# Reading a nanobody's interface with arsenate reductase

A tryptophan on a strand offers a broad, flat ring at this site on arsenate reductase from Pseudomonadota. Beside it run a loop and a helix with charged side chains.

The target sequence is: MPPSSSSRSTKKPAREPRSTNCCGRPEVSELTVYGIKSCDTCRKALKWLEAHERAYRWHDLRADGVEIEQLQRWLAAVGAQALINRRSTTWRALSEAERLRAGDPEQAAGLLQANPTLIKRPVFESEGRVQVGFDATVRESL

The starting binder, a nanobody, is: QVQLVESGGGLVQAGGSLRLSCAASGSISGFNTVGWYRQAPGKQRELVAAIFAADFEDYADSVKGRFTLSRDNAKNTVYLQMNSLKPEDTAVYYCNVRSRRRYWGQGTQVTVSS

Backbone model:
Amino acid sequence: MPPSSSSRSTKKPAREPRSTNCCGRPEVSELTVYGIKSCDTCRKALKWLEAHERAYRWHDLRADGVEIEQLQRWLAAVGAQALINRRSTTWRALSEAERLRAGDPEQAAGLLQANPTLIKRPVFESEGRVQVGFDATVRESL
Amino acid sequence: QVQLVESGGGLVQAGGSLRLSCAASGSISGFNTVGWYRQAPGKQRELVAAIFAADFEDYADSVKGRFTLSRDNAKNTVYLQMNSLKPEDTAVYYCNVRSRRRYWGQGTQVTVSS
């Protein structure tokens, strides 16, 4: 049970919290990388970020879950076509009723929350910007 | 801040084995990456093995199949098991951990004689 948060754990909680204020933030443009442990593109992205010394936080969509509000934000930012992996084994295992939910903006987030392997990976989020996948265009903007 | 102390180096004959340990002064469970680098005389420091976020592992080609990296978060310790050692493995070995920044140990010497 590794909460990334934690009770951590440290009970010195938050000895690492970002302090927010002393005249402003230290320097904190957070990049979060969302993916799944078995994803080869995620592995390539994490190695690239490490080689370029880009700070990031890792979030596992299966182990850590994902909130409906996050998914709605991602769907609004990039659209269902860009976010949903219709070529996955998970997609092929869905019932027809479930696949129709993917086409409904109000229901797609719930489908993705219940089936996180439908989410194209990785997803990068920083300062409200959302990007999906790990091609040259994404790398240039990181 | 965390301090790292390596141990387990020494002189060993080619074909032998060593196990390096890296004891951390605090929790390592929050770091994205743990790993080992090495530096031979006159060369730049190079990656030997790392475990990244999501437990992805990477090994230098020259050590693949011979070295095994592991971590024990409960003991705040990172290990490198080194088997089938060769003279070209002779170097100072450095433990590191990383999230926003890297922290390095002071290094432990490994010398492999033929």

All structures and mutation effects here are computed, not measured. Residues are numbered sequentially along each chain, not by an antibody scheme.

At the start, the binder's CDR1 loop meets target E50 and Y56. CDR2 covers target W58, K37 and the helix from R43 to E50, while CDR3 arginines reach target E30, E50 and E53.

## Round 1: R100Y

What happens when a CDR3 arginine becomes tyrosine? The variant is predicted to bind about as well as the starting design, which stays. A salt bridge to target E30 gives way to packing against target R18 and A55, suggesting that this bridge is replaceable.

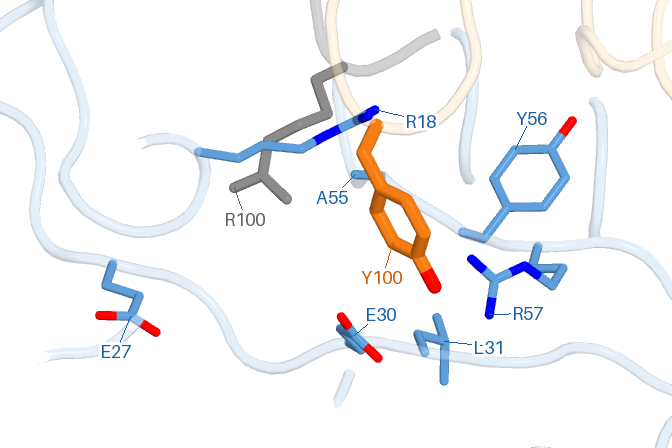
R100Y near target R18, E30 and A55, with the old side chain gray, the new one orange and target residues blue. These views use one predicted model apiece and draw its polar contacts as dashes; only those that persist from model to model count as bonds in the text.

## Round 2: T33A

How does alanine compare with threonine in CDR1? Predicted binding is essentially unchanged, and the starting design remains. Alanine cannot hydrogen bond to target E50 but still rests against it, so the hydroxyl appears dispensable.

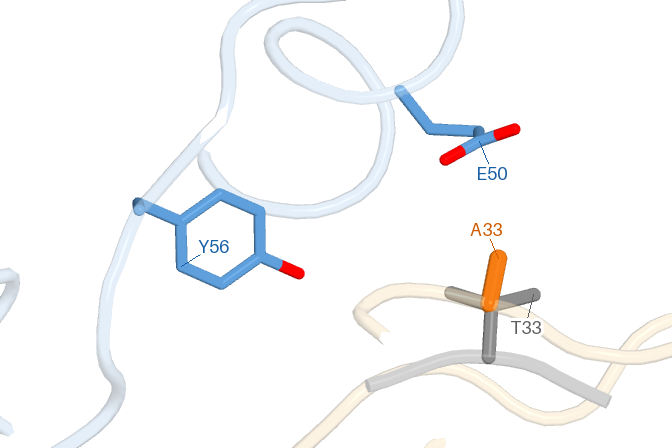
T33A beside target E50 and Y56.

## Round 3: F52M+A54L

What if CDR2 trades a ring for methionine and an alanine for leucine? The pair is predicted to bind far worse and is dropped. Binder F52 lay against target K47 and E50, and binder A54 against target W58. The variant has no reliable placement, so neither mutation can be singled out.

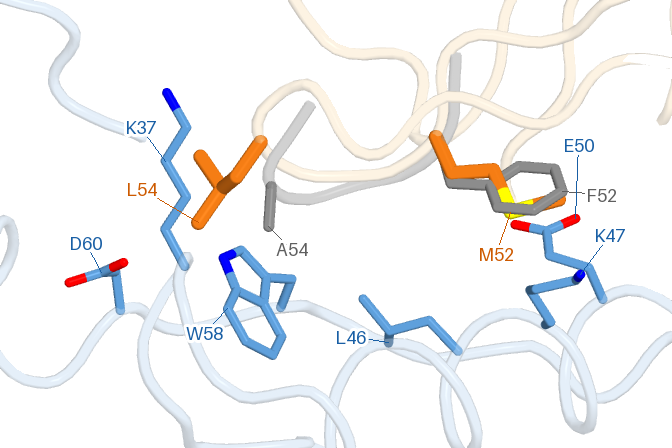
F52M+A54L laid onto the earlier pose, near target K47, E50 and W58.

## Round 4: G30S+T33I

How do serine and isoleucine fare in CDR1? This version is predicted to bind better and becomes the best design so far. Binder position 30 makes no lasting contact before or after, while I33 touches target E50 without threonine's hydrogen bond. The pose shifts, bringing binder F52 onto target L46 and moving binder F56 from target K37 and C42 to K47. That seating on the helix may explain the gain, though either mutation could be responsible.

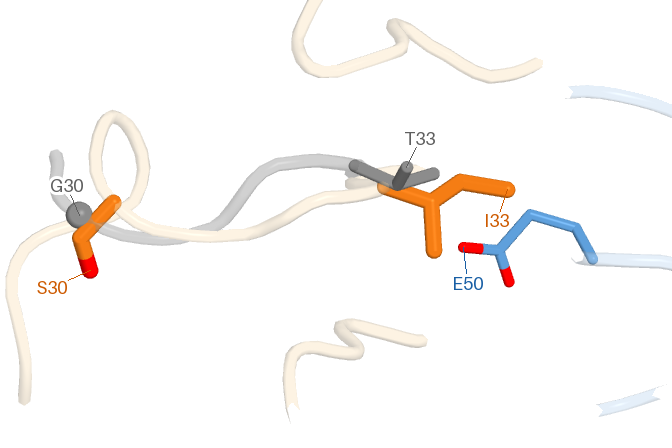
G30S+T33I with target E50, the old binder laid onto the new pose.

## Round 5: I33A+A53L+E57T

What comes of shrinking position 33, enlarging 53 and removing the charge at 57? Together they are predicted to bind better, and all are carried forward. Binder A33 only grazes target E50, L53 meets target W58 as alanine did, and position 57 still has no stable contact. In the shifted pose, binder R98 and R102 gain salt bridges to target E53, a plausible source of the improvement.

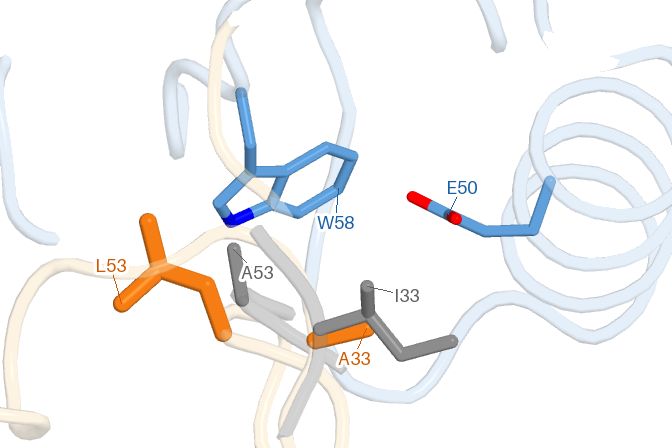
I33A and A53L near target E50 and W58, the old binder laid onto the new pose.

## Round 6: N32H+R98G+R100G

What if CDR1 gains a histidine while two CDR3 arginines become glycine? The result is predicted to bind worse than the best design so far. Binder H32 keeps the hydrogen bond to target Y56's backbone and adds one to E50, while position 100 stays marginal. However, G98 loses the salt bridges to target E50 and E53, and binder L53 leaves target W58. These losses probably outweigh the additions.

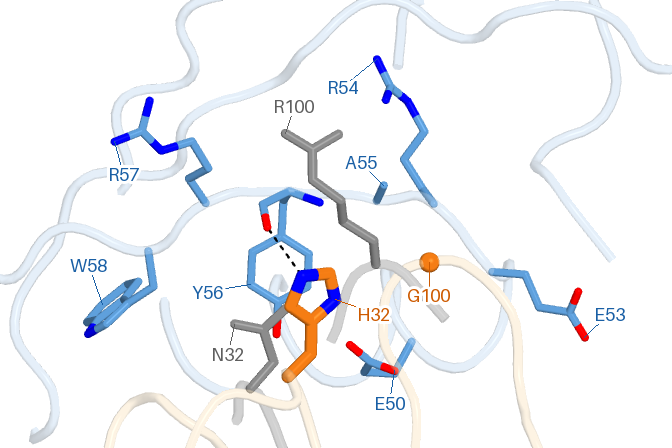
N32H and R100G near target E50, A55 and Y56.

## Round 7: F52W+L53M+R98Q

How do new CDR2 hydrophobics combine with a neutral position 98? This combination is predicted to bind far worse. Binder W52 keeps target L46 and K47 but loses E50, and M53 stays on target W58. Binder Q98 exchanges salt bridges for contacts with target A55 and Y56. New framework contacts, from binder Y37 and R45 to target E50 and E53 respectively, apparently do not compensate.

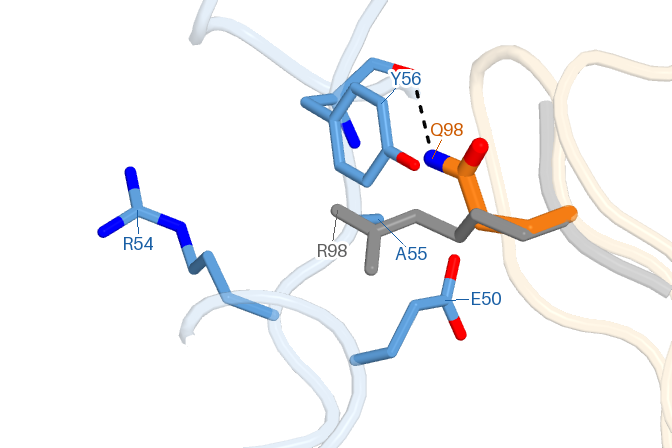
R98Q near target E50, A55 and Y56, the old binder laid onto the new pose.

## Round 8: A54W

What does tryptophan do at CDR2 position 54? Predicted binding is far worse. Alanine's methyl group sat against target W58, whereas this variant cannot be placed with confidence. The likely reason is too little room for a double ring.

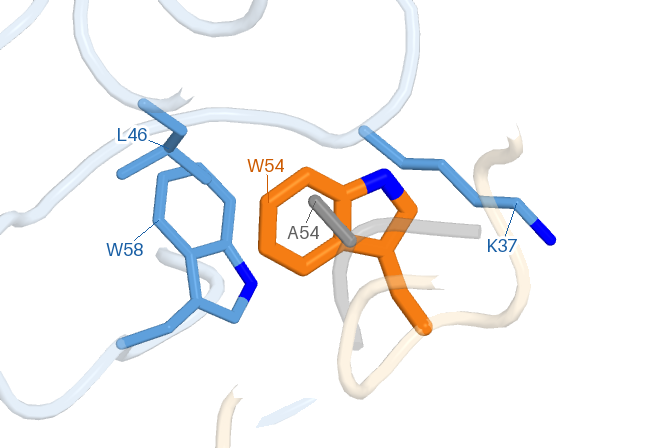
A54W near target K37, L46 and W58.

## Round 9: A54V

And valine at the same position? It too is predicted to bind far worse. Valine touches target K37 and L46 as well as W58, but the pose shifts and binder F56 loses target L46. Even modest extra bulk seems to unseat a neighbor.

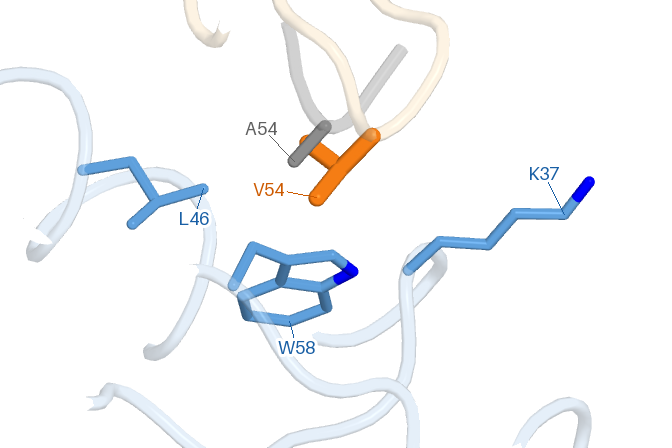
A54V near target K37, L46 and W58.

## Round 10: A33H

How does histidine fare at CDR1 position 33? The mutant is predicted to bind better and becomes the best design so far. Where alanine only brushed target E50, histidine packs against it. With no other mutation involved, the gain belongs to H33, whose polar ring plausibly fills space beside the glutamate.

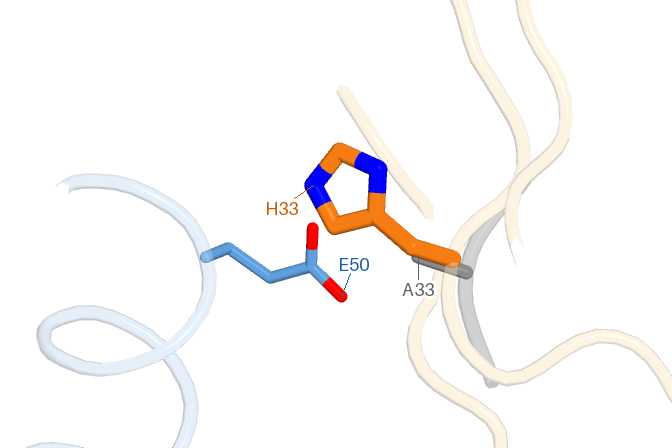
A33H beside target E50.

## Round 11: R98D+R100G

What follows when CDR3 arginines become aspartate and glycine? The pair is predicted to bind far worse. Binder R98 formed salt bridges with target E50 and E53, while D98 puts a negative charge near E50, where repulsion is likely. Position 100 hardly reaches the target in either form.

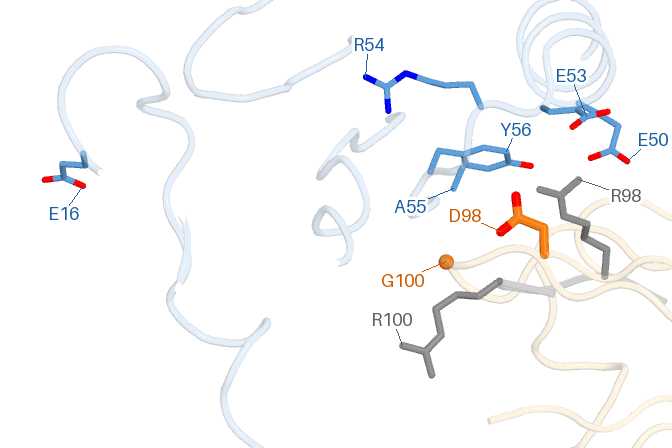
R98D+R100G near target E50, E53, A55 and Y56.

## Round 12: N32V+F56D+R98H

What if all three loops change at once? This design is predicted to bind worse, and it adopts a different pose. Binder V32 moves from target Y56 to L46 and W58, and H98 leaves the target glutamates for Y56. Binder D56 forms salt bridges with target R43 and K47 but loses L46. Attractive new charge pairs need not improve the whole interface.

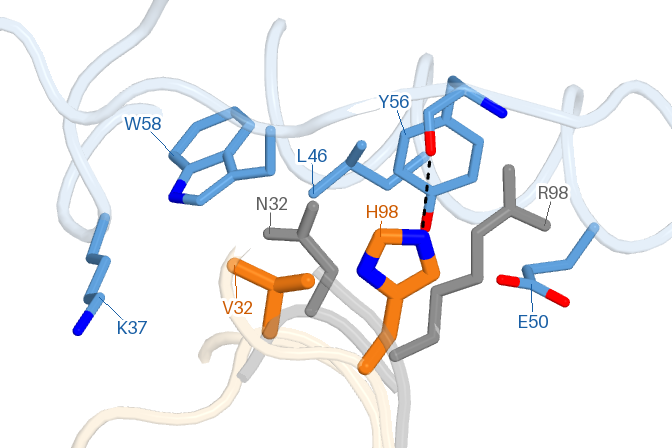
N32V and R98H near target L46, E50, Y56 and W58, the old binder laid onto the new pose.

## Round 13: R98D

What does the aspartate do by itself? Alone, it is predicted to bind far worse. Arginine's salt bridges and its hydrogen bond to target E53's backbone vanish, and like charges meet at target E50. This reversal could account for round 11 without R100G.

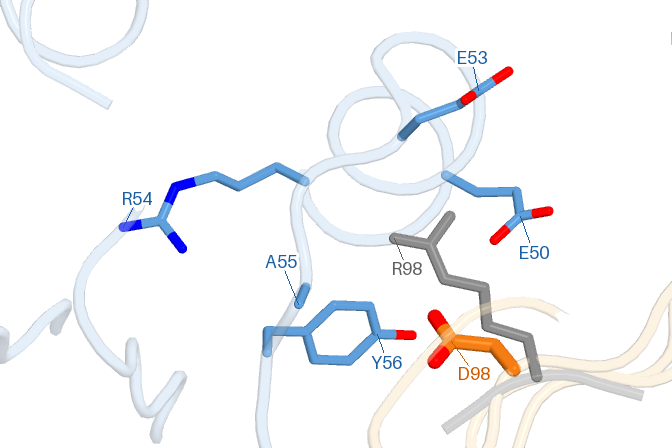
R98D near target E50 and E53.

## Round 14: F56G+R98I

How does the binder respond to glycine at 56 and isoleucine at 98? Predicted binding becomes far worse. Glycine lacks the ring that covered target R43, L46 and K47, and isoleucine cannot pair with target E50 or E53. No dependable pose emerges to show which loss matters more.

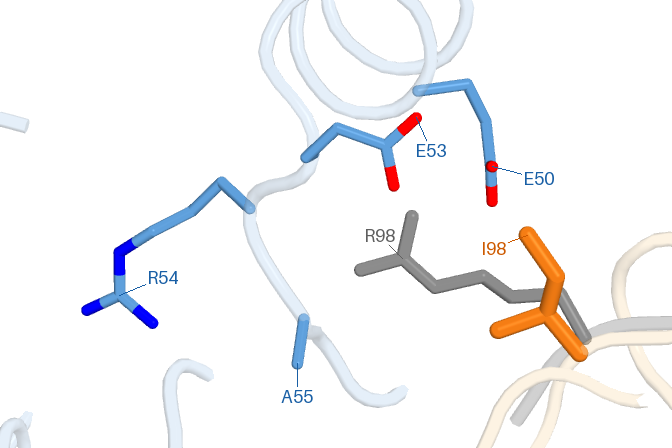
R98I laid onto the earlier pose, near target E50 and E53.

## Round 15: L53W+R102K

What about a ring at 53 with lysine at 102? The variant is predicted to bind worse. Binder W53 touches target R57 as well as W58, and K102 retains the salt bridges to target E50 and E53. Binder R98 loses its hydrogen bond to the target backbone, but the contacts give no clear explanation.

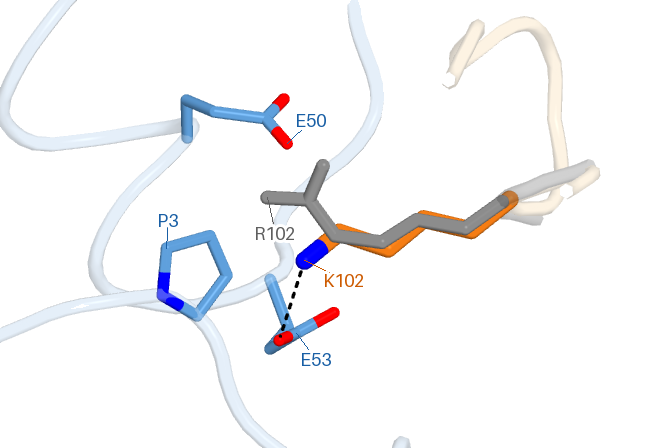
R102K near target E50 and E53, the old binder laid onto the new pose.

## Round 16: A54P

How does proline behave at position 54? It is predicted to bind far worse than alanine. Proline keeps target W58 and adds K37, but binder F56 loses target K47 and binder R102 loses its bridge to target E50. Despite new hydrogen bonds elsewhere, the bulkier, rigid residue may seat the loop poorly.

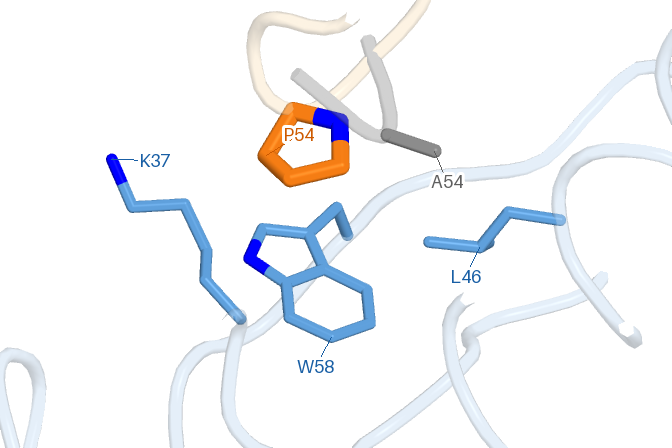
A54P near target K37, L46 and W58, the old binder laid onto the new pose.

## Round 17: L53F

What if phenylalanine replaces the CDR2 leucine? This mutant is predicted to bind far worse. Leucine lay against target W58, and the variant has no trustworthy pose. A rigid ring may fit poorly, although tryptophan did find a pose in round 15, so size alone is an unlikely explanation.

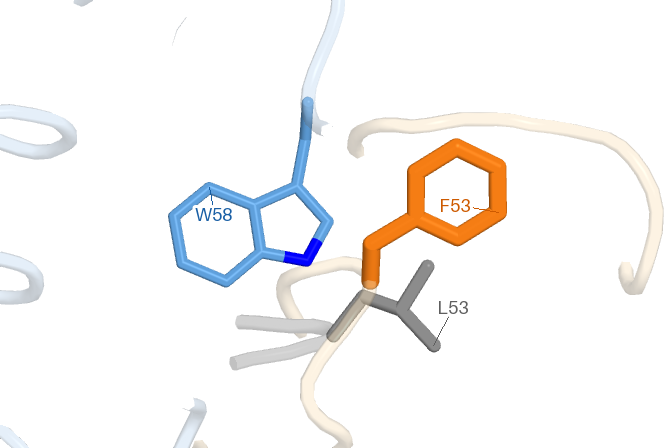
L53F beside target W58.

## Round 18: D55T+F56W+R98Q

How does glutamine at 98 fare with different CDR2 partners? The variant is predicted to bind about as well as the best design so far, which stays. Binder T55 loosens contact with target K37, and W56 covers target R43 and L46 but not K47. Binder Q98 trades salt bridges for hydrogen bonds to target E50 and the Y56 backbone, while binder Y37 also bonds to E50. These contacts may offset the missing charge.

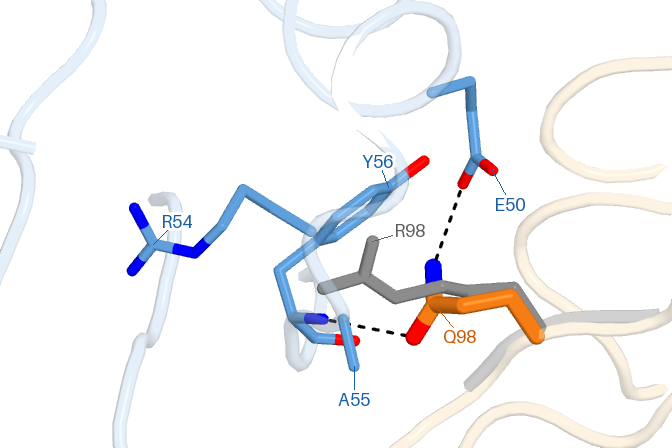
R98Q near target E50, A55 and Y56, the old binder laid onto the new pose.

## What this target wants

The best design overall comes from round 10. It carries G30S+T33H+A53L+E57T and is predicted to bind far better than the start, with a confidently modelled interface.

Its sequence is: QVQLVESGGGLVQAGGSLRLSCAASGSISSFNHVGWYRQAPGKQRELVAAIFLADFTDYADSVKGRFTLSRDNAKNTVYLQMNSLKPEDTAVYYCNVRSRRRYWGQGTQVTVSS

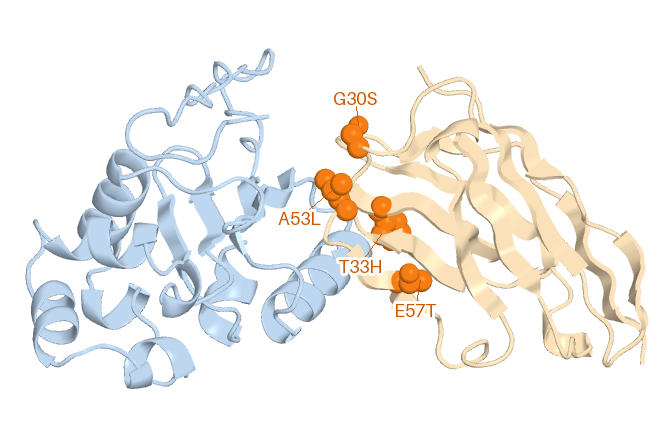
The final complex, with the target pale blue, the binder pale orange and side chains that differ from the start as orange spheres.

The predictions favor positive charge facing target E50 and E53, supplied by binder R98 and R102. Glutamine at 98 holds level in only one combination. In CDR1, histidine is preferred to alanine at 33, against target E50, while binder N32 hydrogen bonds to target Y56's backbone.

In CDR2, the favored design lays F52 and F56 across the target helix around L46 and K47, and sets L53 and a small A54 against target W58. Binder D58 pairs with target K47 and binder D55 touches target K37, though neither is tested alone. Binder positions 30, 57 and 100 make little direct contact.

The predictions argue against negative charge at binder position 98, aromatic rings at 53, and side chains bulkier than alanine at 54.